Side-chain swaps in a nanobody against dihydroneopterin aldolase

The target is 7,8-dihydroneopterin aldolase from Bacillota.

Target sequence: MDKIKLQEMAFYGHHGIDSEENTLGQRFFIDVEMDLDLSGAGESDNIEDSVNYAEVFSLVQSIAEGTPCKLLERVAGKINEEILARYSKVEEVATTVHKPSVPIHGILKDVSVTLHKKR

Starting nanobody, numbered sequentially along the chain: QVQLVESGGGLVQAGGSLRLSCAASESLSNFLEMGWFRQAPGPEREFVATIVWKKGIQYYRNSVKGRFTISRDNAKNTVYLQMNNMKPEDTAVYYCAAERKSEDGGGSLWDYWGQGTQVTVSS

Here is the predicted structure of the unmutated complex.
Amino acid sequence: MDKIKLQEMAFYGHHGIDSEENTLGQRFFIDVEMDLDLSGAGESDNIEDSVNYAEVFSLVQSIAEGTPCKLLERVAGKINEEILARYSKVEEVATTVHKPSVPIHGILKDVSVTLHKKR
Amino acid sequence: QVQLVESGGGLVQAGGSLRLSCAASESLSNFLEMGWFRQAPGPEREFVATIVWKKGIQYYRNSVKGRFTISRDNAKNTVYLQMNNMKPEDTAVYYCAAERKSEDGGGSLWDYWGQGTQVTVSS
Repeated sequence: MDKIKLQEMAFYGHHGIDSEENTLGQRFFIDVEMDLDLSGAGESDNIEDSVNYAEVFSLVQSIAEGTPCKLLERVAGKINEEILARYSKVEEVATTVHKPSVPIHGILKDVSVTLHKKR
Repeated sequence: QVQLVESGGGLVQAGGSLRLSCAASESLSNFLEMGWFRQAPGPEREFVATIVWKKGIQYYRNSVKGRFTISRDNAKNTVYLQMNNMKPEDTAVYYCAAERKSEDGGGSLWDYWGQGTQVTVSS
């Protein structure tokens, strides 16, 4: 299956279950991978045969910077739901939400969750 | 031991402008992100603006968007907050903060904080 990928989209959000996360906020990075047939667009050079990734970026931004979620899974889930609802050409979507500044006692670089959704 | 020193606070009339500076004791390239927070009378600091080291991506709380601008001077290891069209609700102690990496531990989102500088907007 052909793919469109948006990688390392950076947003500042207030998602999380801790009050510090909700009050101060933190940096999130989001990756989105959409599976679809791009053969038509590859021949026609017509945006209507593809998916406009600038619009997808704006959609992801509205969720990531919108109403805070408690779980990274909820953020990823909302993005997957909206992408499939808006872009009928997309057969499958995978969204990864990264949280590099985790307020956990201990040493780690990053926490991320990836959710897949098929049509 | 990272030190952040804020300056430029003071009294300003509503509609006026003020520029805050935050001098870091080391290169700004050592931080993933720097930002400004503020605390009015009350228990919690609130987010104002951030700037990511990589690419200089900026982010603002909605109530200051279009009025405040965060910027940096890498040669001086300094981050700025230009505050225009100030309102009485902008009155607060303003803090500079920096995030290095979670591998430093500690269980806190923002690792380093300045001592704060008072900003008062008279009506």

All structures are computed, and each outcome reflects how a predicted interface rates rather than a measurement.

If the binder is edited by E33Q+V52Q, it is predicted to bind far less strongly. Its E33 in CDR1 and V52 in CDR2 both lie against target R27, with E33 forming a salt bridge. The variant has no reliable pose. Neutral glutamine cannot keep that charge pairing, a plausible cause, though the swaps are not separated.

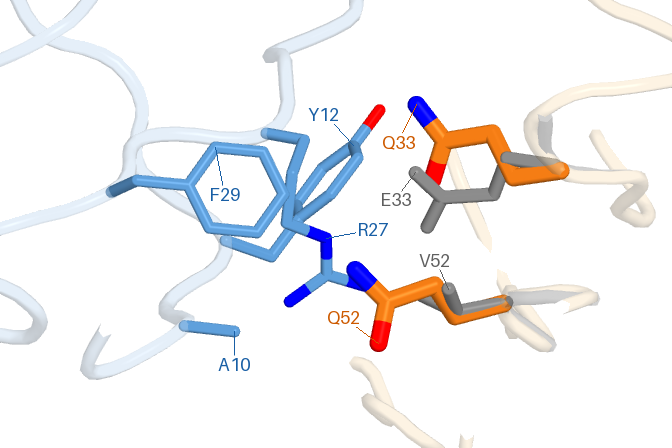
E33Q+V52Q laid onto the earlier pose near target Y12 and R27, with old side chains gray, new ones orange and target residues blue. Each close-up shows one of several predicted models, with close polar atoms joined by dashes; the description keeps to bonds found in a majority of the models.

Predicted affinity following E103W, with the starting sequence still the working design, is about maintained. This CDR3 position trades a faint contact with target I107 for packing against target K109. Binder E33 gains contact with target Y12, while binder T50 loses its hydrogen bond to target R27. The swap is not kept.

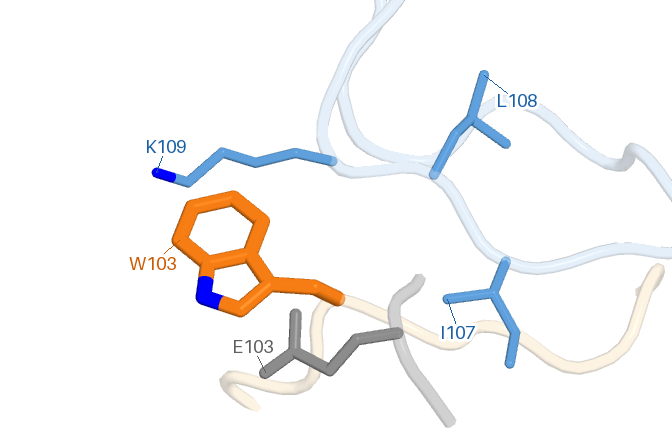
E103W with target I107, L108 and K109.

If E99Y+G106S is introduced in CDR3, the predicted verdict for binding is little change. Where E99 only grazes target S101, tyrosine packs against it and hydrogen-bonds to it and to the target P100 backbone. Binder S106 adds a backbone hydrogen bond to target H105. These extra contacts bring no clear gain, and neither swap is kept.

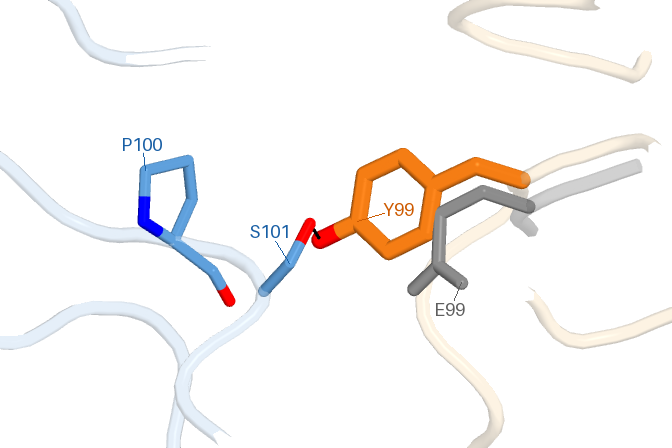
E99Y with target P100 and S101.

Edited by V52E+W53L in CDR2, the binder is expected to bind far more strongly. E52 packs against target R27 as valine does, and neither residue at 53 has a steady target contact. Binder Y59 leaves target E65 and gains A10, F11 and R27, while binder T50 loses its packing on target Y12 and its hydrogen bond to R27. An acid beside arginine and a better seat for Y59 may both help, but no new salt bridge appears and neither swap can take sole credit. This becomes the working design.

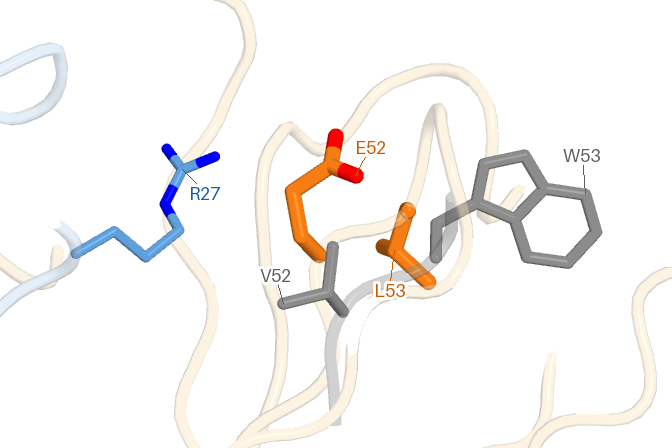
V52E+W53L with target R27.

Computed affinity following E33Y+G106S drops far below that of the working design, and no dependable pose emerges. Tyrosine removes the charge that pairs binder E33 with target R27, whereas binder G106 only brushes target H105. Since G106S was tolerated in an earlier pair, E33Y is the likelier cause.

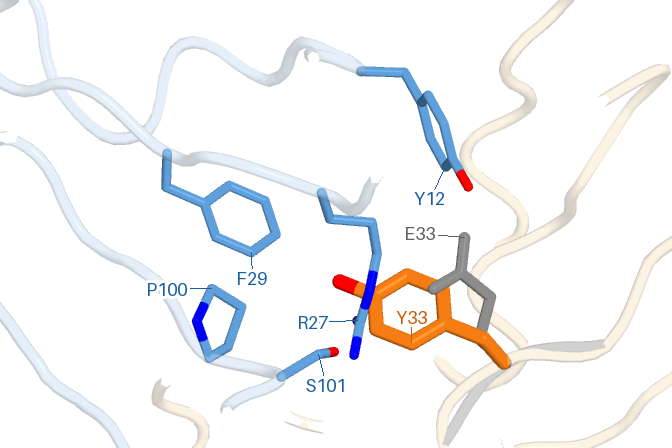
E33Y laid onto the earlier pose near target Y12, R27 and F29.

If I57R+Y59K is introduced in CDR2, the predicted verdict is severe impairment. In the working design, I57 lightly touches target A10 and F29, and Y59 rests on target A10, F11, Y12 and R27. The variant cannot be placed with confidence. Flexible, positive side chains probably suit this largely nonpolar patch poorly, especially beside an arginine.

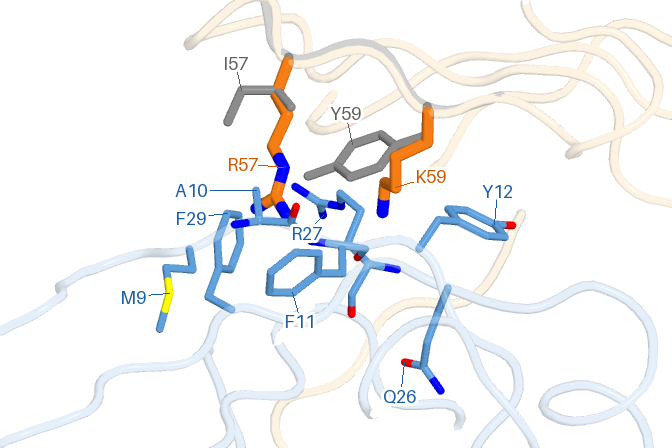
I57R+Y59K laid onto the earlier pose near target A10, Y12, R27 and F29.

With Y59R+D104S, the binder is predicted to bind far less strongly, again without a trustworthy pose. Its D104 in CDR3 has only a marginal contact with target G106, so suspicion falls on replacing the well-packed Y59 ring with a positive charge.

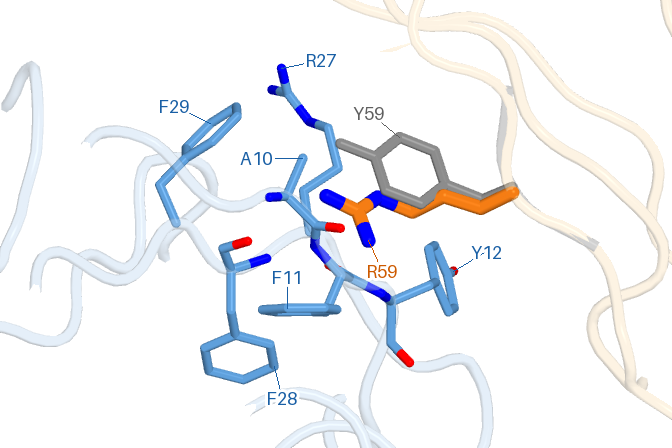
Y59R laid onto the earlier pose near target A10, F11, Y12 and R27.

Modelled affinity following L32K+T50W decreases sharply. In CDR1, position 32 moves from grazing target R27 to grazing target P100, L108 and K109. In CDR2, tryptophan packs against target Y12, which T50 only skims. However, binder Y59 loses target F11 and Y12, and binder K55 loses its salt bridge with target E8. The large ring may be displacing Y59.

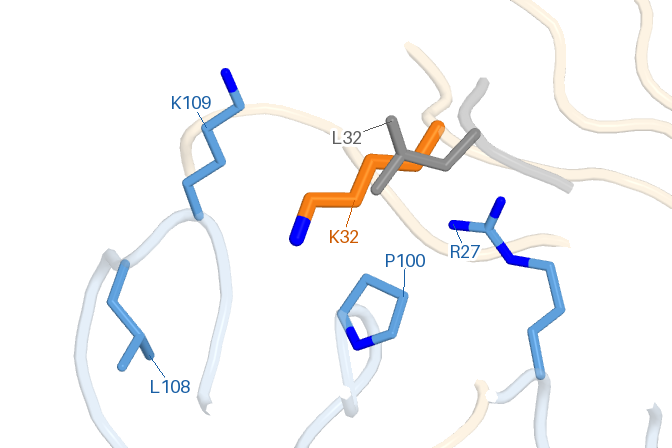
L32K with target R27, P100, L108 and K109.

If T50W is introduced alone, the computed verdict is also severe impairment, with no reliable pose. This swap is therefore enough to do the damage without L32K. The space beside target Y12 appears too tight for tryptophan.

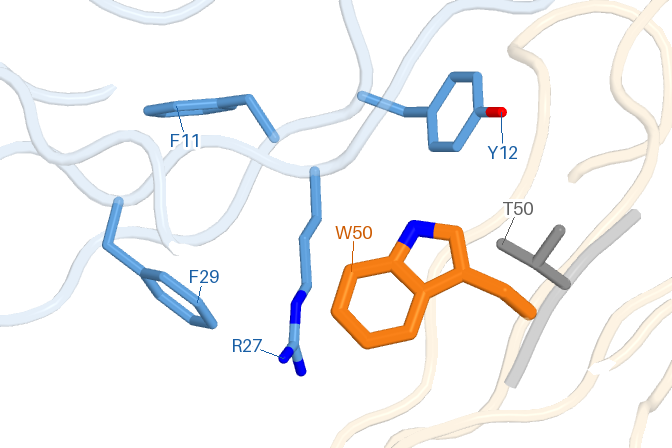
T50W with target F11, Y12, R27 and F29.

Edited by E33N, the binder is expected to bind far less strongly, and its placement becomes uncertain. Asparagine is shorter than glutamate and cannot form the salt bridge with target R27. This single swap supports the inference from the glutamine and tyrosine variants that position 33 needs its negative charge.

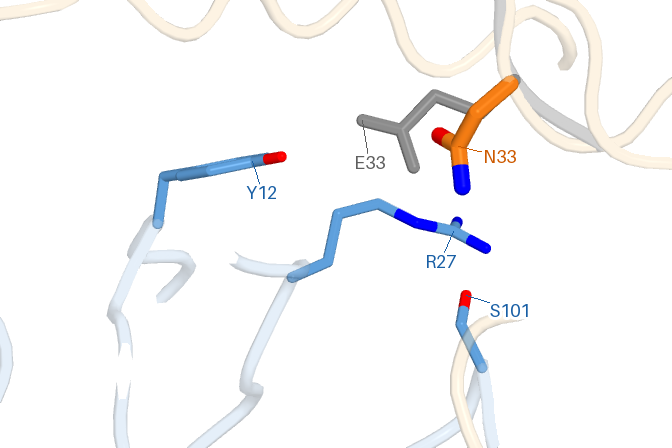
E33N laid onto the earlier pose near target Y12, R27 and S101.

Predicted affinity following Y59H+G107V decreases. Histidine keeps target Y12 and hydrogen-bonds to target E65, but gives up A10, F11 and R27. In CDR3, V107 packs against target H105, which glycine only brushes, and binder E99 loses a hydrogen bond to target S101. The smaller ring may cover the target strands less well, though either swap could contribute.

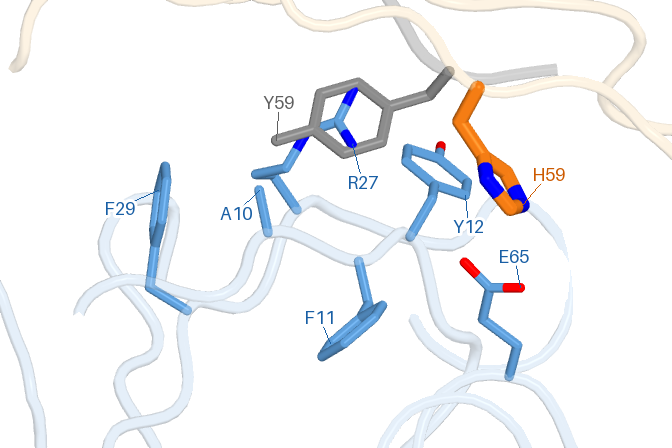
Y59H with target A10, F11, Y12, R27 and E65.

If K55R is introduced in CDR2, the predicted verdict is improvement. Both lysine and arginine form a salt bridge with target E8, so the contacts alone do not explain the gain. Arginine's broad, flat charged group may meet the carboxylate with better geometry. The swap joins the working design.

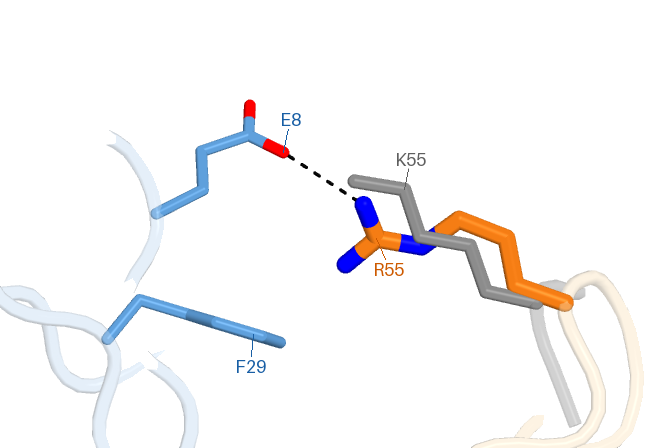
K55R with target E8 and F29.

With S108R in CDR3, the binder is predicted to bind less strongly. Serine only grazes target E20 and P103, and arginine makes a salt bridge with E20. Yet neighboring binder L109 stops packing against E20, and binder E99 stops packing against target S101. The new charge pair seems to cost more in loop fit than it returns.

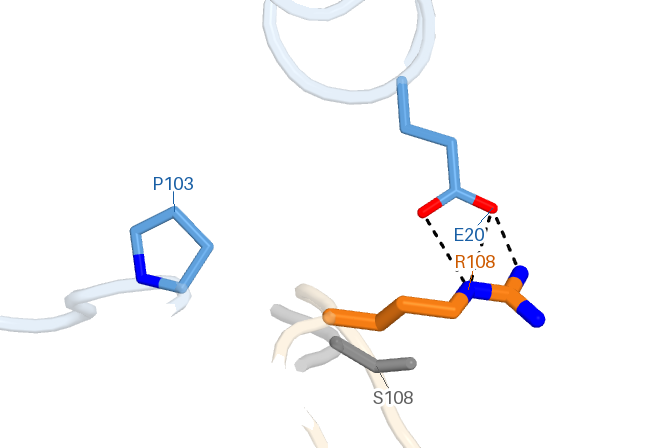
S108R with target E20 and P103.

Computed affinity following L32V+D104E increases over the working design. Valine touches target R27 as lightly as leucine does, and E104 just reaches target I107, where aspartate has no steady contact. Binder W110 loses its packing against target L24. These changes do not explain the gain or show which swap supplies it. Both are carried forward.

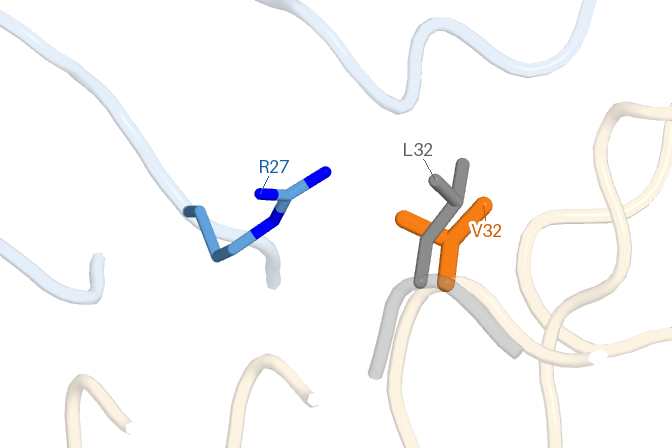
L32V with target R27.

If G106I+G107L is introduced, the expected verdict is little change. In place of the glycines' faint contacts, binder I106 skims target P103, I104 and G106, and binder L107 packs against target H105. Binder W110 regains target L24. This part of CDR3 seems to accept bulk without profiting from it, and the working design stays as it is.

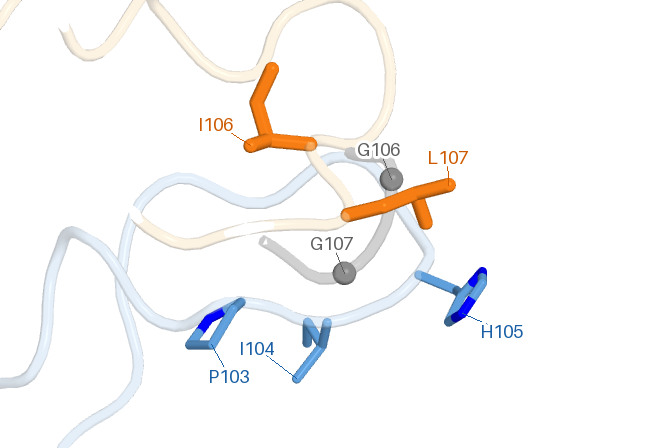
G106I+G107L with target P103, I104 and H105.

Edited by T50V+K101R, the binder is predicted to bind about as strongly. Valine, close to threonine in size, packs against target Y12, consistent with room for a small side chain there. Binder K101 has no steady contact, while arginine hydrogen-bonds to the target backbone at P100 and V102 and packs against target S101. Neither swap is kept.

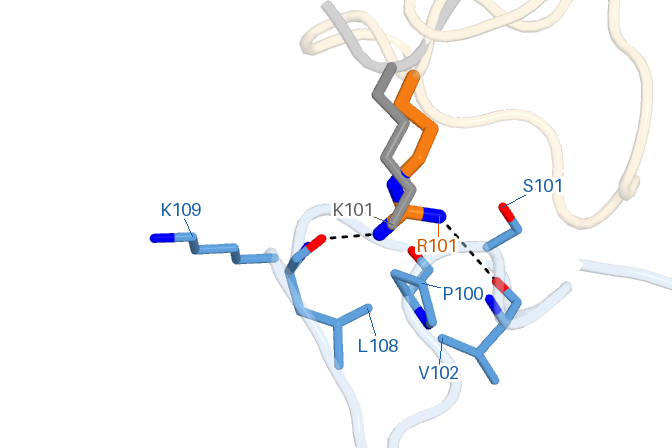
K101R with target P100, S101 and V102.

Modelled affinity following G106A is about maintained. Alanine brushes target H105 just as glycine does, so the added methyl group seems to find little to do. The swap is not kept.

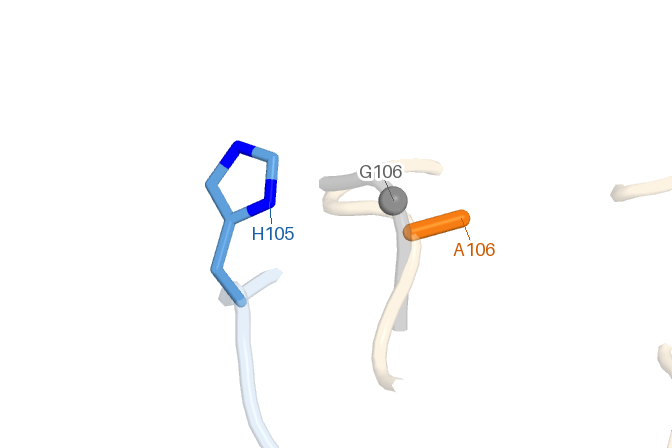
G106A with target H105.

The best design overall carries L32V+V52E+W53L+K55R+D104E. It has a confidently modelled interface and is predicted to bind far more strongly than the start.

Final sequence: QVQLVESGGGLVQAGGSLRLSCAASESLSNFVEMGWFRQAPGPEREFVATIELKRGIQYYRNSVKGRFTISRDNAKNTVYLQMNNMKPEDTAVYYCAAERKSEEGGGSLWDYWGQGTQVTVSS

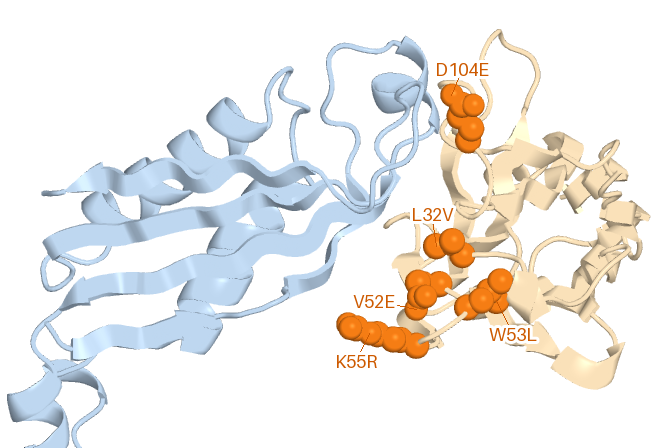
The whole final complex, with the target pale blue, the binder pale orange and the side chains that differ from the start as orange spheres.

Against this target, the predictions favor an acid at binder position 33 to pair with target R27, and tyrosine at 59 to cover target A10, F11, Y12 and R27, with nonpolar I57 alongside on target A10 and F29. They prefer arginine to lysine at 55, opposite target E8, and a small residue at 50. E52 with L53, and V32 with E104, are supported only as pairs.

Other contacts in the final model come from positions never varied. Binder L109 sits among target E20, E21, Q26, S101 and P103. In the framework, F37 and W113 pack against target L24, F47 meets target Y12, E44 hydrogen-bonds to target T23, and K65 pairs with target E65.

The predictions argue against neutralizing binder position 33, putting tryptophan at 50 or arginine at 108, and, on evidence from paired swaps, placing lysine, arginine or histidine at 59. Extra CDR3 contacts along the target loop from P100 to K109 are often tolerated, but they do not reliably raise predicted affinity.